Substitutions in a minibinder against a Nocardiaceae helix-turn-helix transcriptional regulator

The starting design is a 90-residue helical minibinder that lies against a helix-turn-helix transcriptional regulator from Nocardiaceae, possibly a single domain of that protein. All structures and binding outcomes here are computed, not measured.

Target: MSRPVRSAVQYLERNAGTRPTLTGAAAEAHLSPSRLTHLFTQEVGIPFRRYGLWVRLRAVAEHVAAGSDLTRAAVAAGFSDSAHLSRVFKRNFGLTPSALLGMTVDSDAWPTGGPTGADPA

Starting design: PWSENYAEILERIAGYLSGIIPSPEAREQFLRMVRRMAEALAEAEEENEDEEDEDEDFLARLITIYIFLVKNGGISLEAVISAFKLVLLQ

This is the structural model for those sequences.
């Protein structure tokens, strides 16, 4: 793996919770965004965007495993403010947010055998 | 060139994970949830949204699947994350 691509992988892993960008990774690698995208796919075998999504998702998993609630886990994936988070979850929770998931009945609710097993809403 | 859009990636995740969900009820609920998510992604593609919004929406749906399966699906955190890794990194 070339030095620029290694730099881009490290940039993504370092910045999972701070919304890593192609522009930021390219700047650190001293490449244009287009050149980095092409080289990354060639050497890593998957697109920069998709690897970035994986890294952010892994950060969420680590925070949930450590006992973080959904809000903290979402911040770990780079959702930077509550208005943005609410918009994204409203789009997704339009399907079946609280009854099916049991995860946002109360933002302070914990999975210690109490609130999620009770009356979720 | 991409062989898959986000709705197709969700369907692959659903196929893999549904096979390892122990509870038939949780499996059915999971498949129903993913089907609705795939429909919503298809509708969003017609709305001419920014690529960043598509990424954020897709990530939020993966987070939702992850939390549902850990809390209700009877499978471990590690199994869900391994499935996401397998699908996303192929």
């Amino acid at each position: 793996m070339s030095r620029p691509v290694r730099s881009a992988v490290q940039y993504l892993e370092r910045n999972a919770g701070t919304r890593p960008t192609l522009t930021g990774a390219a700047a650190e690698a001293h490449l244009s965004p287009s050149r980095l995208t092409h080289l990354f796919t060639q050497e890593v075998g998957i697109p920069f965007r998709r690897y970035g999504l994986w890294v952010r998702l892994r950060a969420v998993a680590e925070h949930v495993a450590a006992g973080s609630d959904l809000t903290r886990a979402a911040v770990a994936a780079g959702f930077s403010d509550s208005a943005h988070l609410s918009r994204v979850f409203k789009r997704n929770f339009g399907l079946t947010p609280s009854a099916l998931l049991g995860m946002t009945v109360d933002s302070d609710a914990w999975p210690t055998g109490g609130p999620t097993g009770a009356d979720p809403a | 060139p991409w062989s898959e859009n986000y709705a197709e990636i969700l369907e692959r995740i659903a196929g893999y994970l549904s096979g390892i969900i122990p509870s038939p009820e949780a499996r059915e609920q999971f498949l129903r949830m993913v089907r609705r998510m795939a429909e919503a992604l298809a509708e969003a593609e017609e709305e001419n949204e920014d690529e960043e919004d598509e990424d954020e929406d897709f990530l939020a749906r993966l987070i939702t699947i992850y939390i549902f399966l850990v809390k209700n699906g009877g499978i471990s955190l590690e199994a869900v994350i391994s499935a996401f890794k397998l699908v996303l990194l192929q």

Binder helices 3 and 4 form most of the interface, laying hydrophobic side chains against target L53, W54, L57, V60, A61 and F79. Binder E51 and D55 pair with target R49, and binder E56 with target R19 and R56. Each variant alters the incumbent, the best design so far, and is compared with it.

Variant 1. L59M, I67L and L89V alter binder residues that contact, respectively, target R56, L57 and F79; L70; and I46 and W54. Predicted binding falls relative to the incumbent. No reliable complex emerges. All three remain hydrophobic, so shape may matter, but their effects cannot be separated.

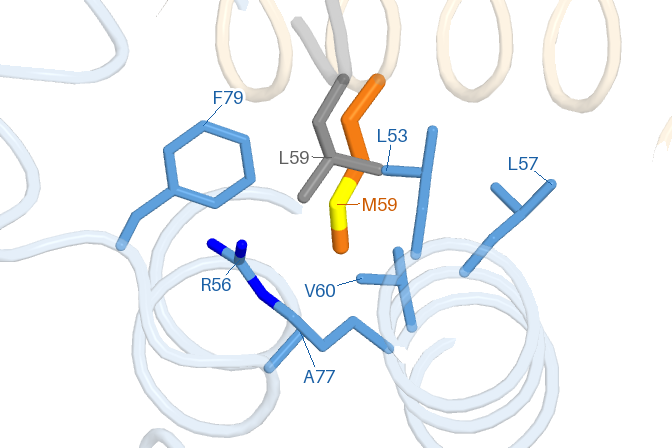
L59M near target R56, L57 and F79, with the old side chain gray, the new one orange and target residues blue. The close-ups each come from a single predicted structure, whose polar contacts are dashed; a bond that most other predictions lack is treated as absent in the text.

Variant 2. E49A replaces a loop residue with no lasting target contact, and T64A one that grazes target F89. They produce essentially unaltered predicted binding. The binder repositions, A64 meets target F89 and F93, and binder D57 hydrogen-bonds to target N92, without net benefit.

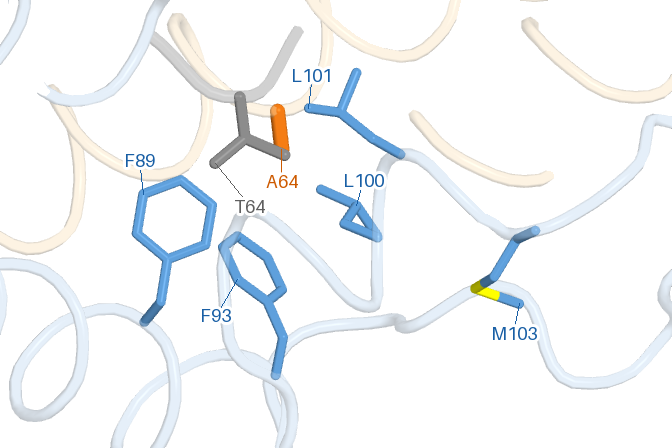
T64A with target F89, F93 and L100.

Variant 3. D53E, K85H and Q90R change a noncontacting residue, one resting on target W54, and one skimming target I46 and R50. The binder is expected to bind no differently. H85 retains W54 and E53 pairs with target R91, while binder E56 trades salt bridges to target R19 and R56 for R91. Gains and losses may cancel in the shifted complex.

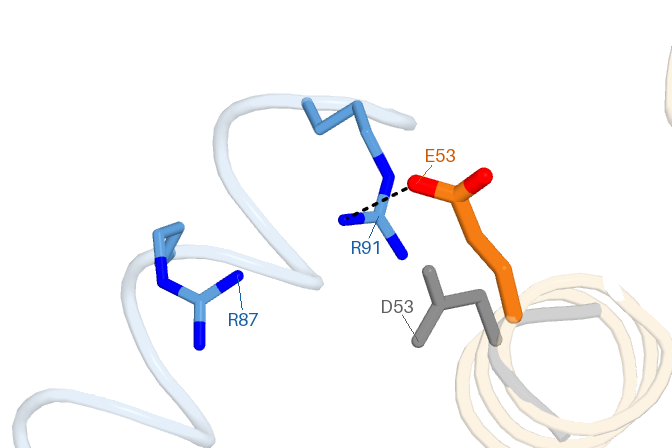
D53E with target R87 and R91.

Variant 4. Q29H changes a helix 2 residue without a stable partner on the target. The variant ranks alongside the incumbent in predicted binding. The binder moves and H29 reaches target P111, a contact that apparently adds little.

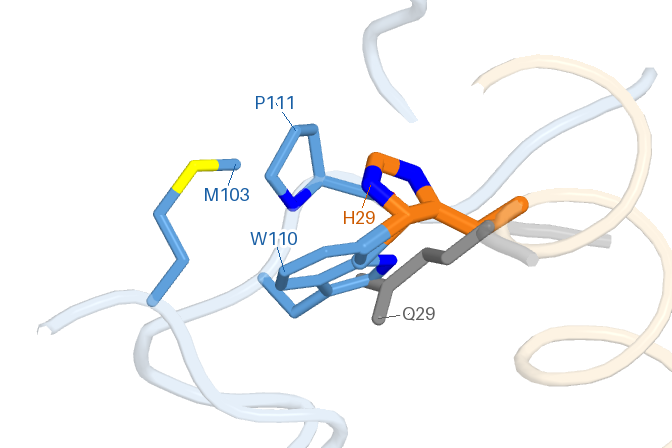
Q29H near target W110 and P111, with the old binder overlaid on the new pose.

Variant 5. L59I, I67M and V87Y alter residues touching, respectively, target R56, L57 and F79; L70; and, faintly, R50. Interaction with the target is expected to be unaffected. I59 exchanges target L57 for L53, M67 adds target V64, and Y87 stays marginal. Positions 59 and 67 thus seem to accept some hydrophobic alternatives.

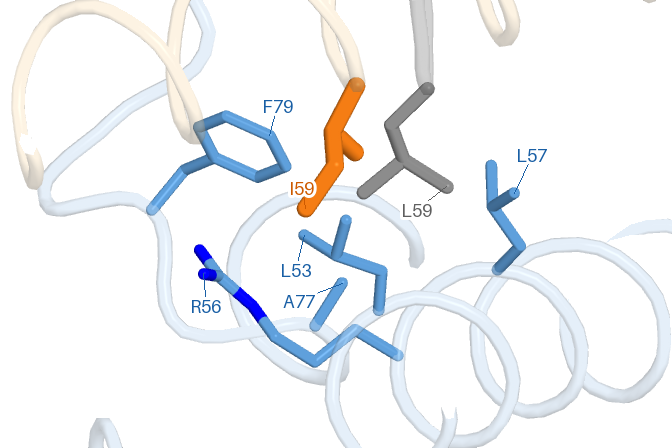
L59I with target L53, R56 and F79.

Variant 6. L88D replaces a helix 4 leucine lying against target R50 and W54. The substitution is predicted to weaken the interaction. The complex cannot be modelled with confidence. Although an arginine is nearby, a short, charged side chain probably cannot replace leucine's cover of the tryptophan ring.

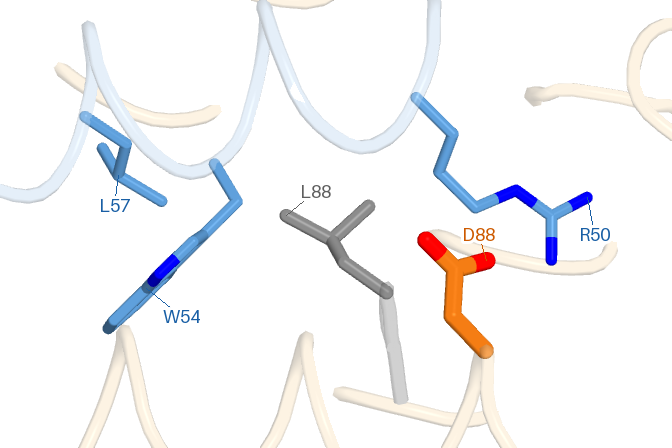
L88D overlaid on the earlier pose, with target R50, W54 and L57.

Variant 7. R36Q removes a helix 2 charge that has no persistent target partner. Predicted binding stays level with the incumbent. Q36 also lacks a partner, consistent with a peripheral position in this design.

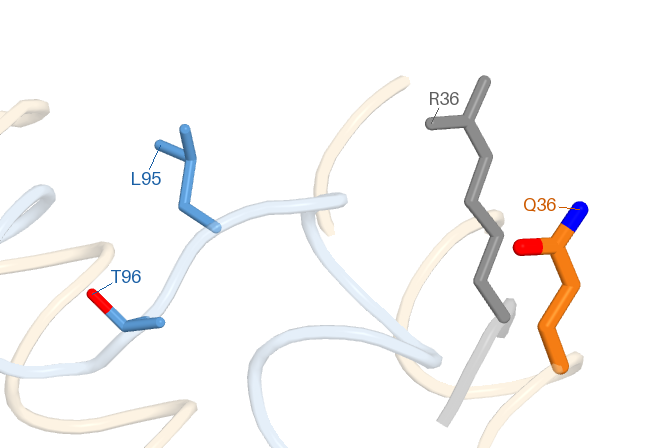
R36Q with target L95 and T96.

Variant 8. I63E and N72D acidify a residue seated on target V60 and F79 and a loop residue brushing target L100. The predicted result is much weaker binding. No dependable placement is found. Burying a carboxylate at 63 is a plausible cause, although neither substitution is tested alone.

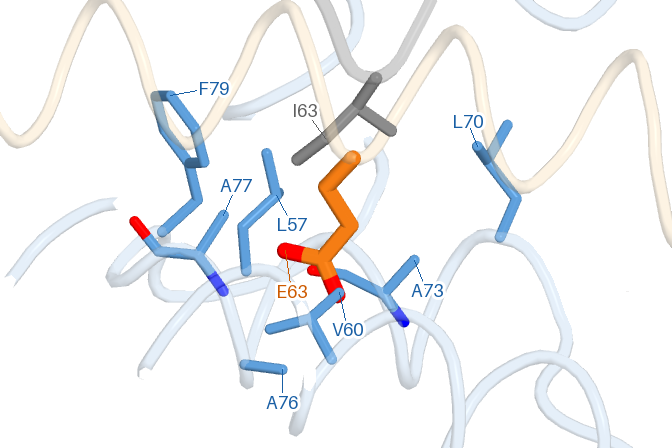
I63E with target L57, V60 and F79.

Variant 9. R61Y replaces a hydrogen-bond partner of target N92, and K85Q a neighbour of target W54. Given both, the binder is predicted to bind about as well as before. Y61 leans on N92 and Q85 keeps W54, suggesting that neither positive charge is essential.

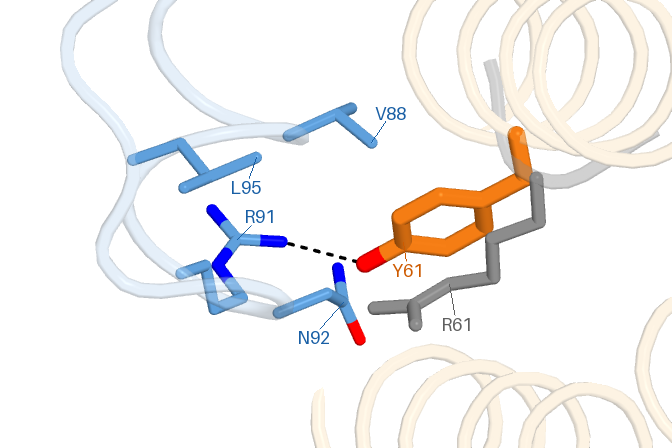
R61Y with target V88, R91 and N92.

Variant 10. L62P substitutes a helix 3 leucine in contact with target L57. The variant ranks far below the incumbent in computed binding. Its binding mode is unresolved. Proline lacks a backbone NH and probably distorts this central helix, besides removing leucine's hydrophobic contact.

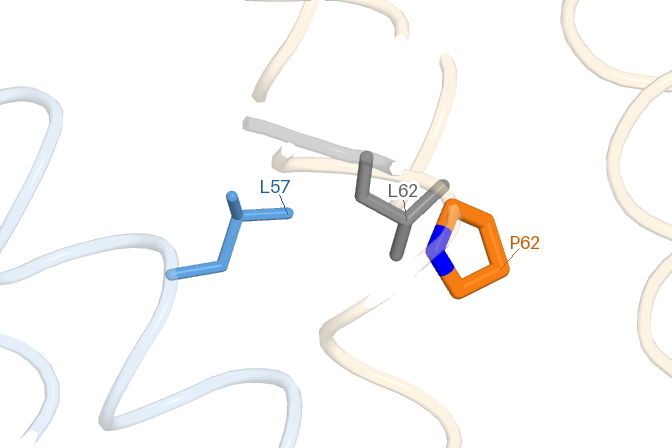
L62P overlaid on the earlier pose, with target L57.

Variant 11. G73P changes a residue in the loop between helices 3 and 4 that holds no stable target contact. Interaction is predicted to be favoured, and this variant becomes the incumbent. P73 makes no lasting contact either, so contacts do not explain the gain. Proline may stiffen the loop in a useful conformation.

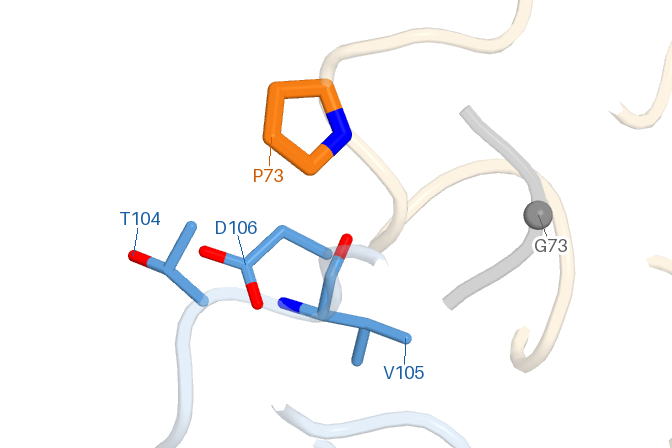
G73P near target T104, V105 and D106, with the old binder overlaid on the new pose.

Variant 12. Y66E, I67Y and L89F alter three hydrophobic contacts. In the incumbent, Y66 meets target A61 and V64; I67 meets target V64, L70, F89, L100 and L101; and L89 meets target I46 and W54. Together the substitutions sharply weaken the predicted interaction. No credible complex results. Added charge, added bulk or both could be responsible.

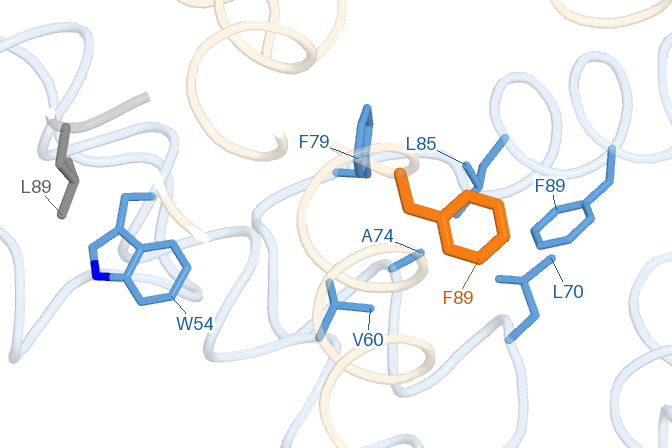
L89F overlaid on the earlier pose, with target W54, V60 and F79.

Variant 13. F68Y adds a hydroxyl to a ring now lying against target W110 and P111. Predicted binding is flat. Y68 keeps W110 but loses P111, so either aromatic appears adequate.

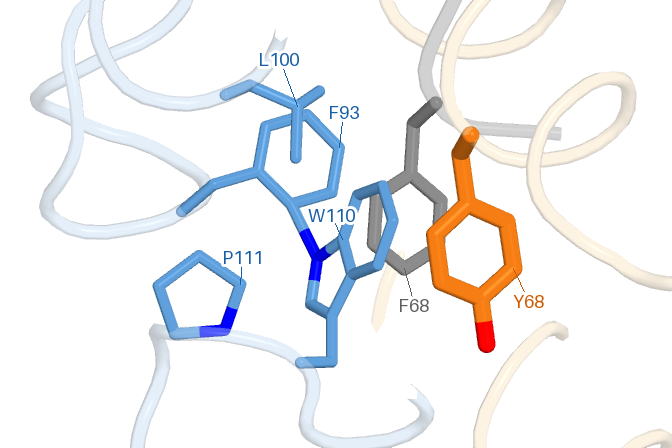
F68Y with target L100, W110 and P111.

Variant 14. R32K exchanges basic residues at a helix 2 position that does not engage the target. It produces little change in computed binding. K32 likewise stays clear and preserves the charge. Binder F68 loses target P111, at no evident cost.

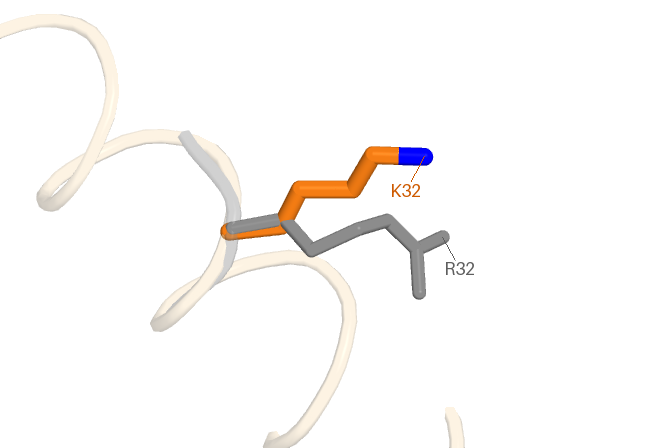
R32K, with the old binder overlaid on the new pose and no target residue close enough to draw.

Variant 15. N72V replaces a loop asparagine now adjoining target W110. The binder is predicted to bind better, and the substitution is carried forward. V72 only grazes W110, and binder R12 approaches the like-charged target R50, so contacts offer no explanation. Valine may influence loop shape.

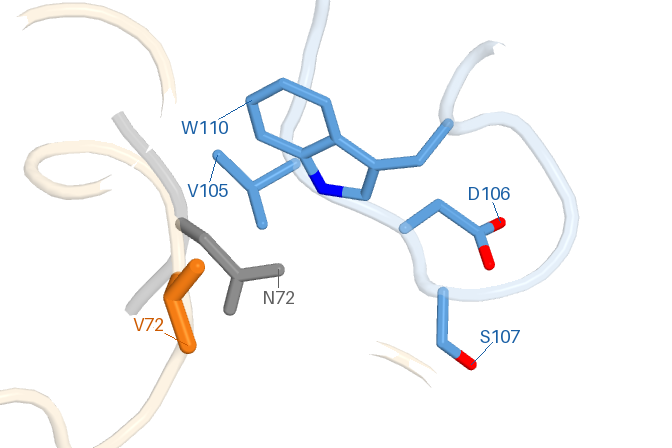
N72V with target V105, D106 and W110.

Variant 16. L59Y places an aromatic ring where leucine meets target R56, L57 and F79. The variant is expected to rank below the incumbent. Y59 hydrogen-bonds to the backbone of target R56 and A77 but gives up L57 and F79. Binder L62, I63 and I67 also lose hydrophobic contacts, suggesting that the ring disturbs its neighbours' fit.

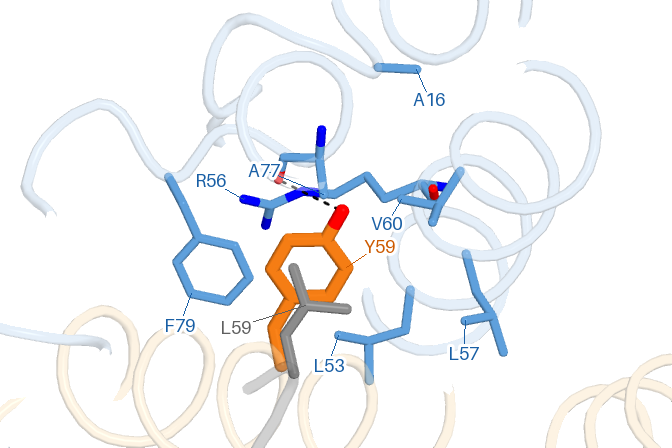
L59Y with target R56, L57, A77 and F79.

Variant 17. I9L alters a helix 1 residue skimming target R50, and L77H a helix 4 residue that by now has no regular target contact. Interaction is expected to be favoured, and both are retained. L9 remains marginal, whereas H77 settles against target V64 and A65. The binder reorients, bringing its M33 to target W110 and its D53 to target R91. The gain may come from this reseating and cannot be assigned to either substitution.

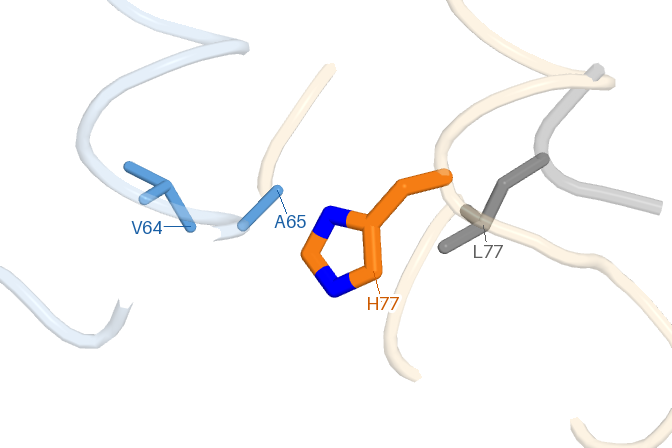
L77H with target V64 and A65, the old binder overlaid on the new pose.

Variant 18. I63R and F84Q replace residues resting on target V60 and F89 and on target L57, respectively. The pair greatly weakens the predicted interaction. No trustworthy arrangement is obtained. As in variant 8, charge at 63 probably conflicts with nonpolar surroundings, though losing the F84 ring may also contribute.

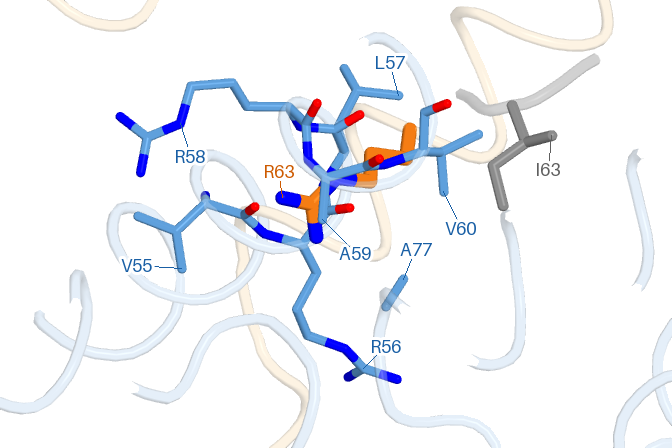
I63R overlaid on the earlier pose, with target R56, L57 and V60.

Variant 19. A26L, Q29I and I81M change a residue brushing target V105, one hydrogen-bonded to the backbone of target V105 and S107, and one contacting target W54 and A61. Predicted binding rises, and all three are kept. L26 lies against target V105 and D106, I29 meets D106, and M81 adds target R58. Broader packing may outweigh the lost hydrogen bonds, but no single substitution can be credited.

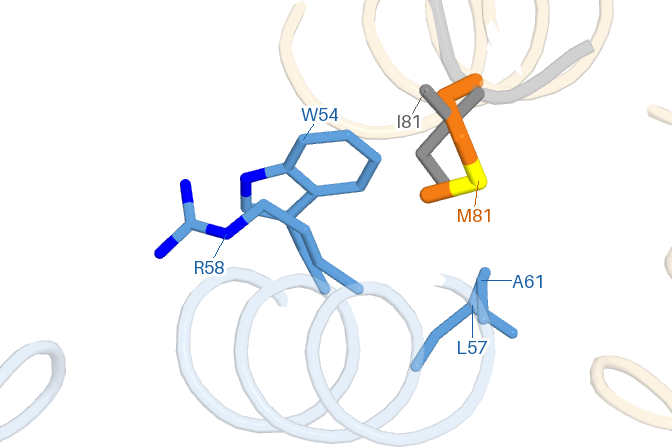
I81M with target W54, R58 and A61.

The best design carries I9L, A26L, Q29I, N72V, G73P, L77H and I81M. Its interface is modelled with confidence, and its predicted binding is far better than that of the starting design.

Final design: PWSENYAELLERIAGYLSGIIPSPELREIFLRMVRRMAEALAEAEEENEDEEDEDEDFLARLITIYIFLVKVPGISHEAVMSAFKLVLLQ

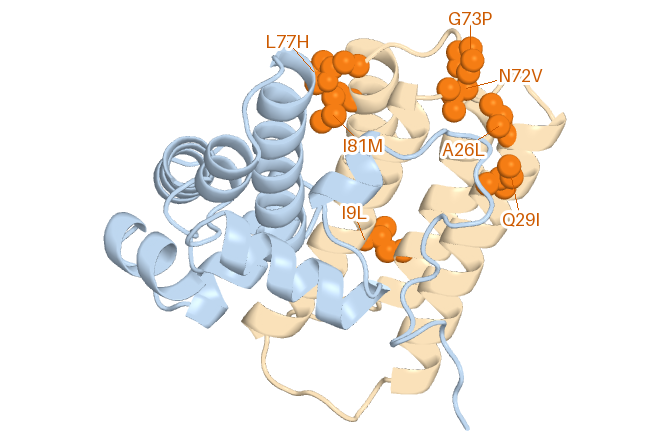
The final complex, with the target pale blue, the binder pale orange and side chains that differ from the start as orange spheres.

The predictions favour a hydrophobic interface carried by binder helices 3 and 4. Position 59 suits a moderate aliphatic side chain, with L62 and I63 beside it covering target L57, V60 and F89. Binder M81, F84, L88 and L89 surround target W54, while Y66 and H77 meet target A61. Binder I67 and an aromatic at 68 face target W110, and L26 and I29 extend the packing to target V105 and D106. Acidic residues at the start of helix 3 complement target R49, R56 and R91, although rearranging these salt bridges does not itself improve predicted binding. The connecting loop favours V72 and P73, whereas positions 61 and 85 tolerate change.

The predictions disfavour proline at 62, aspartate at 88 and tyrosine at 59. On the evidence of combined substitutions only, they also argue against charge at 63 or 66, glutamine at 84 and larger aromatics at 67 or 89.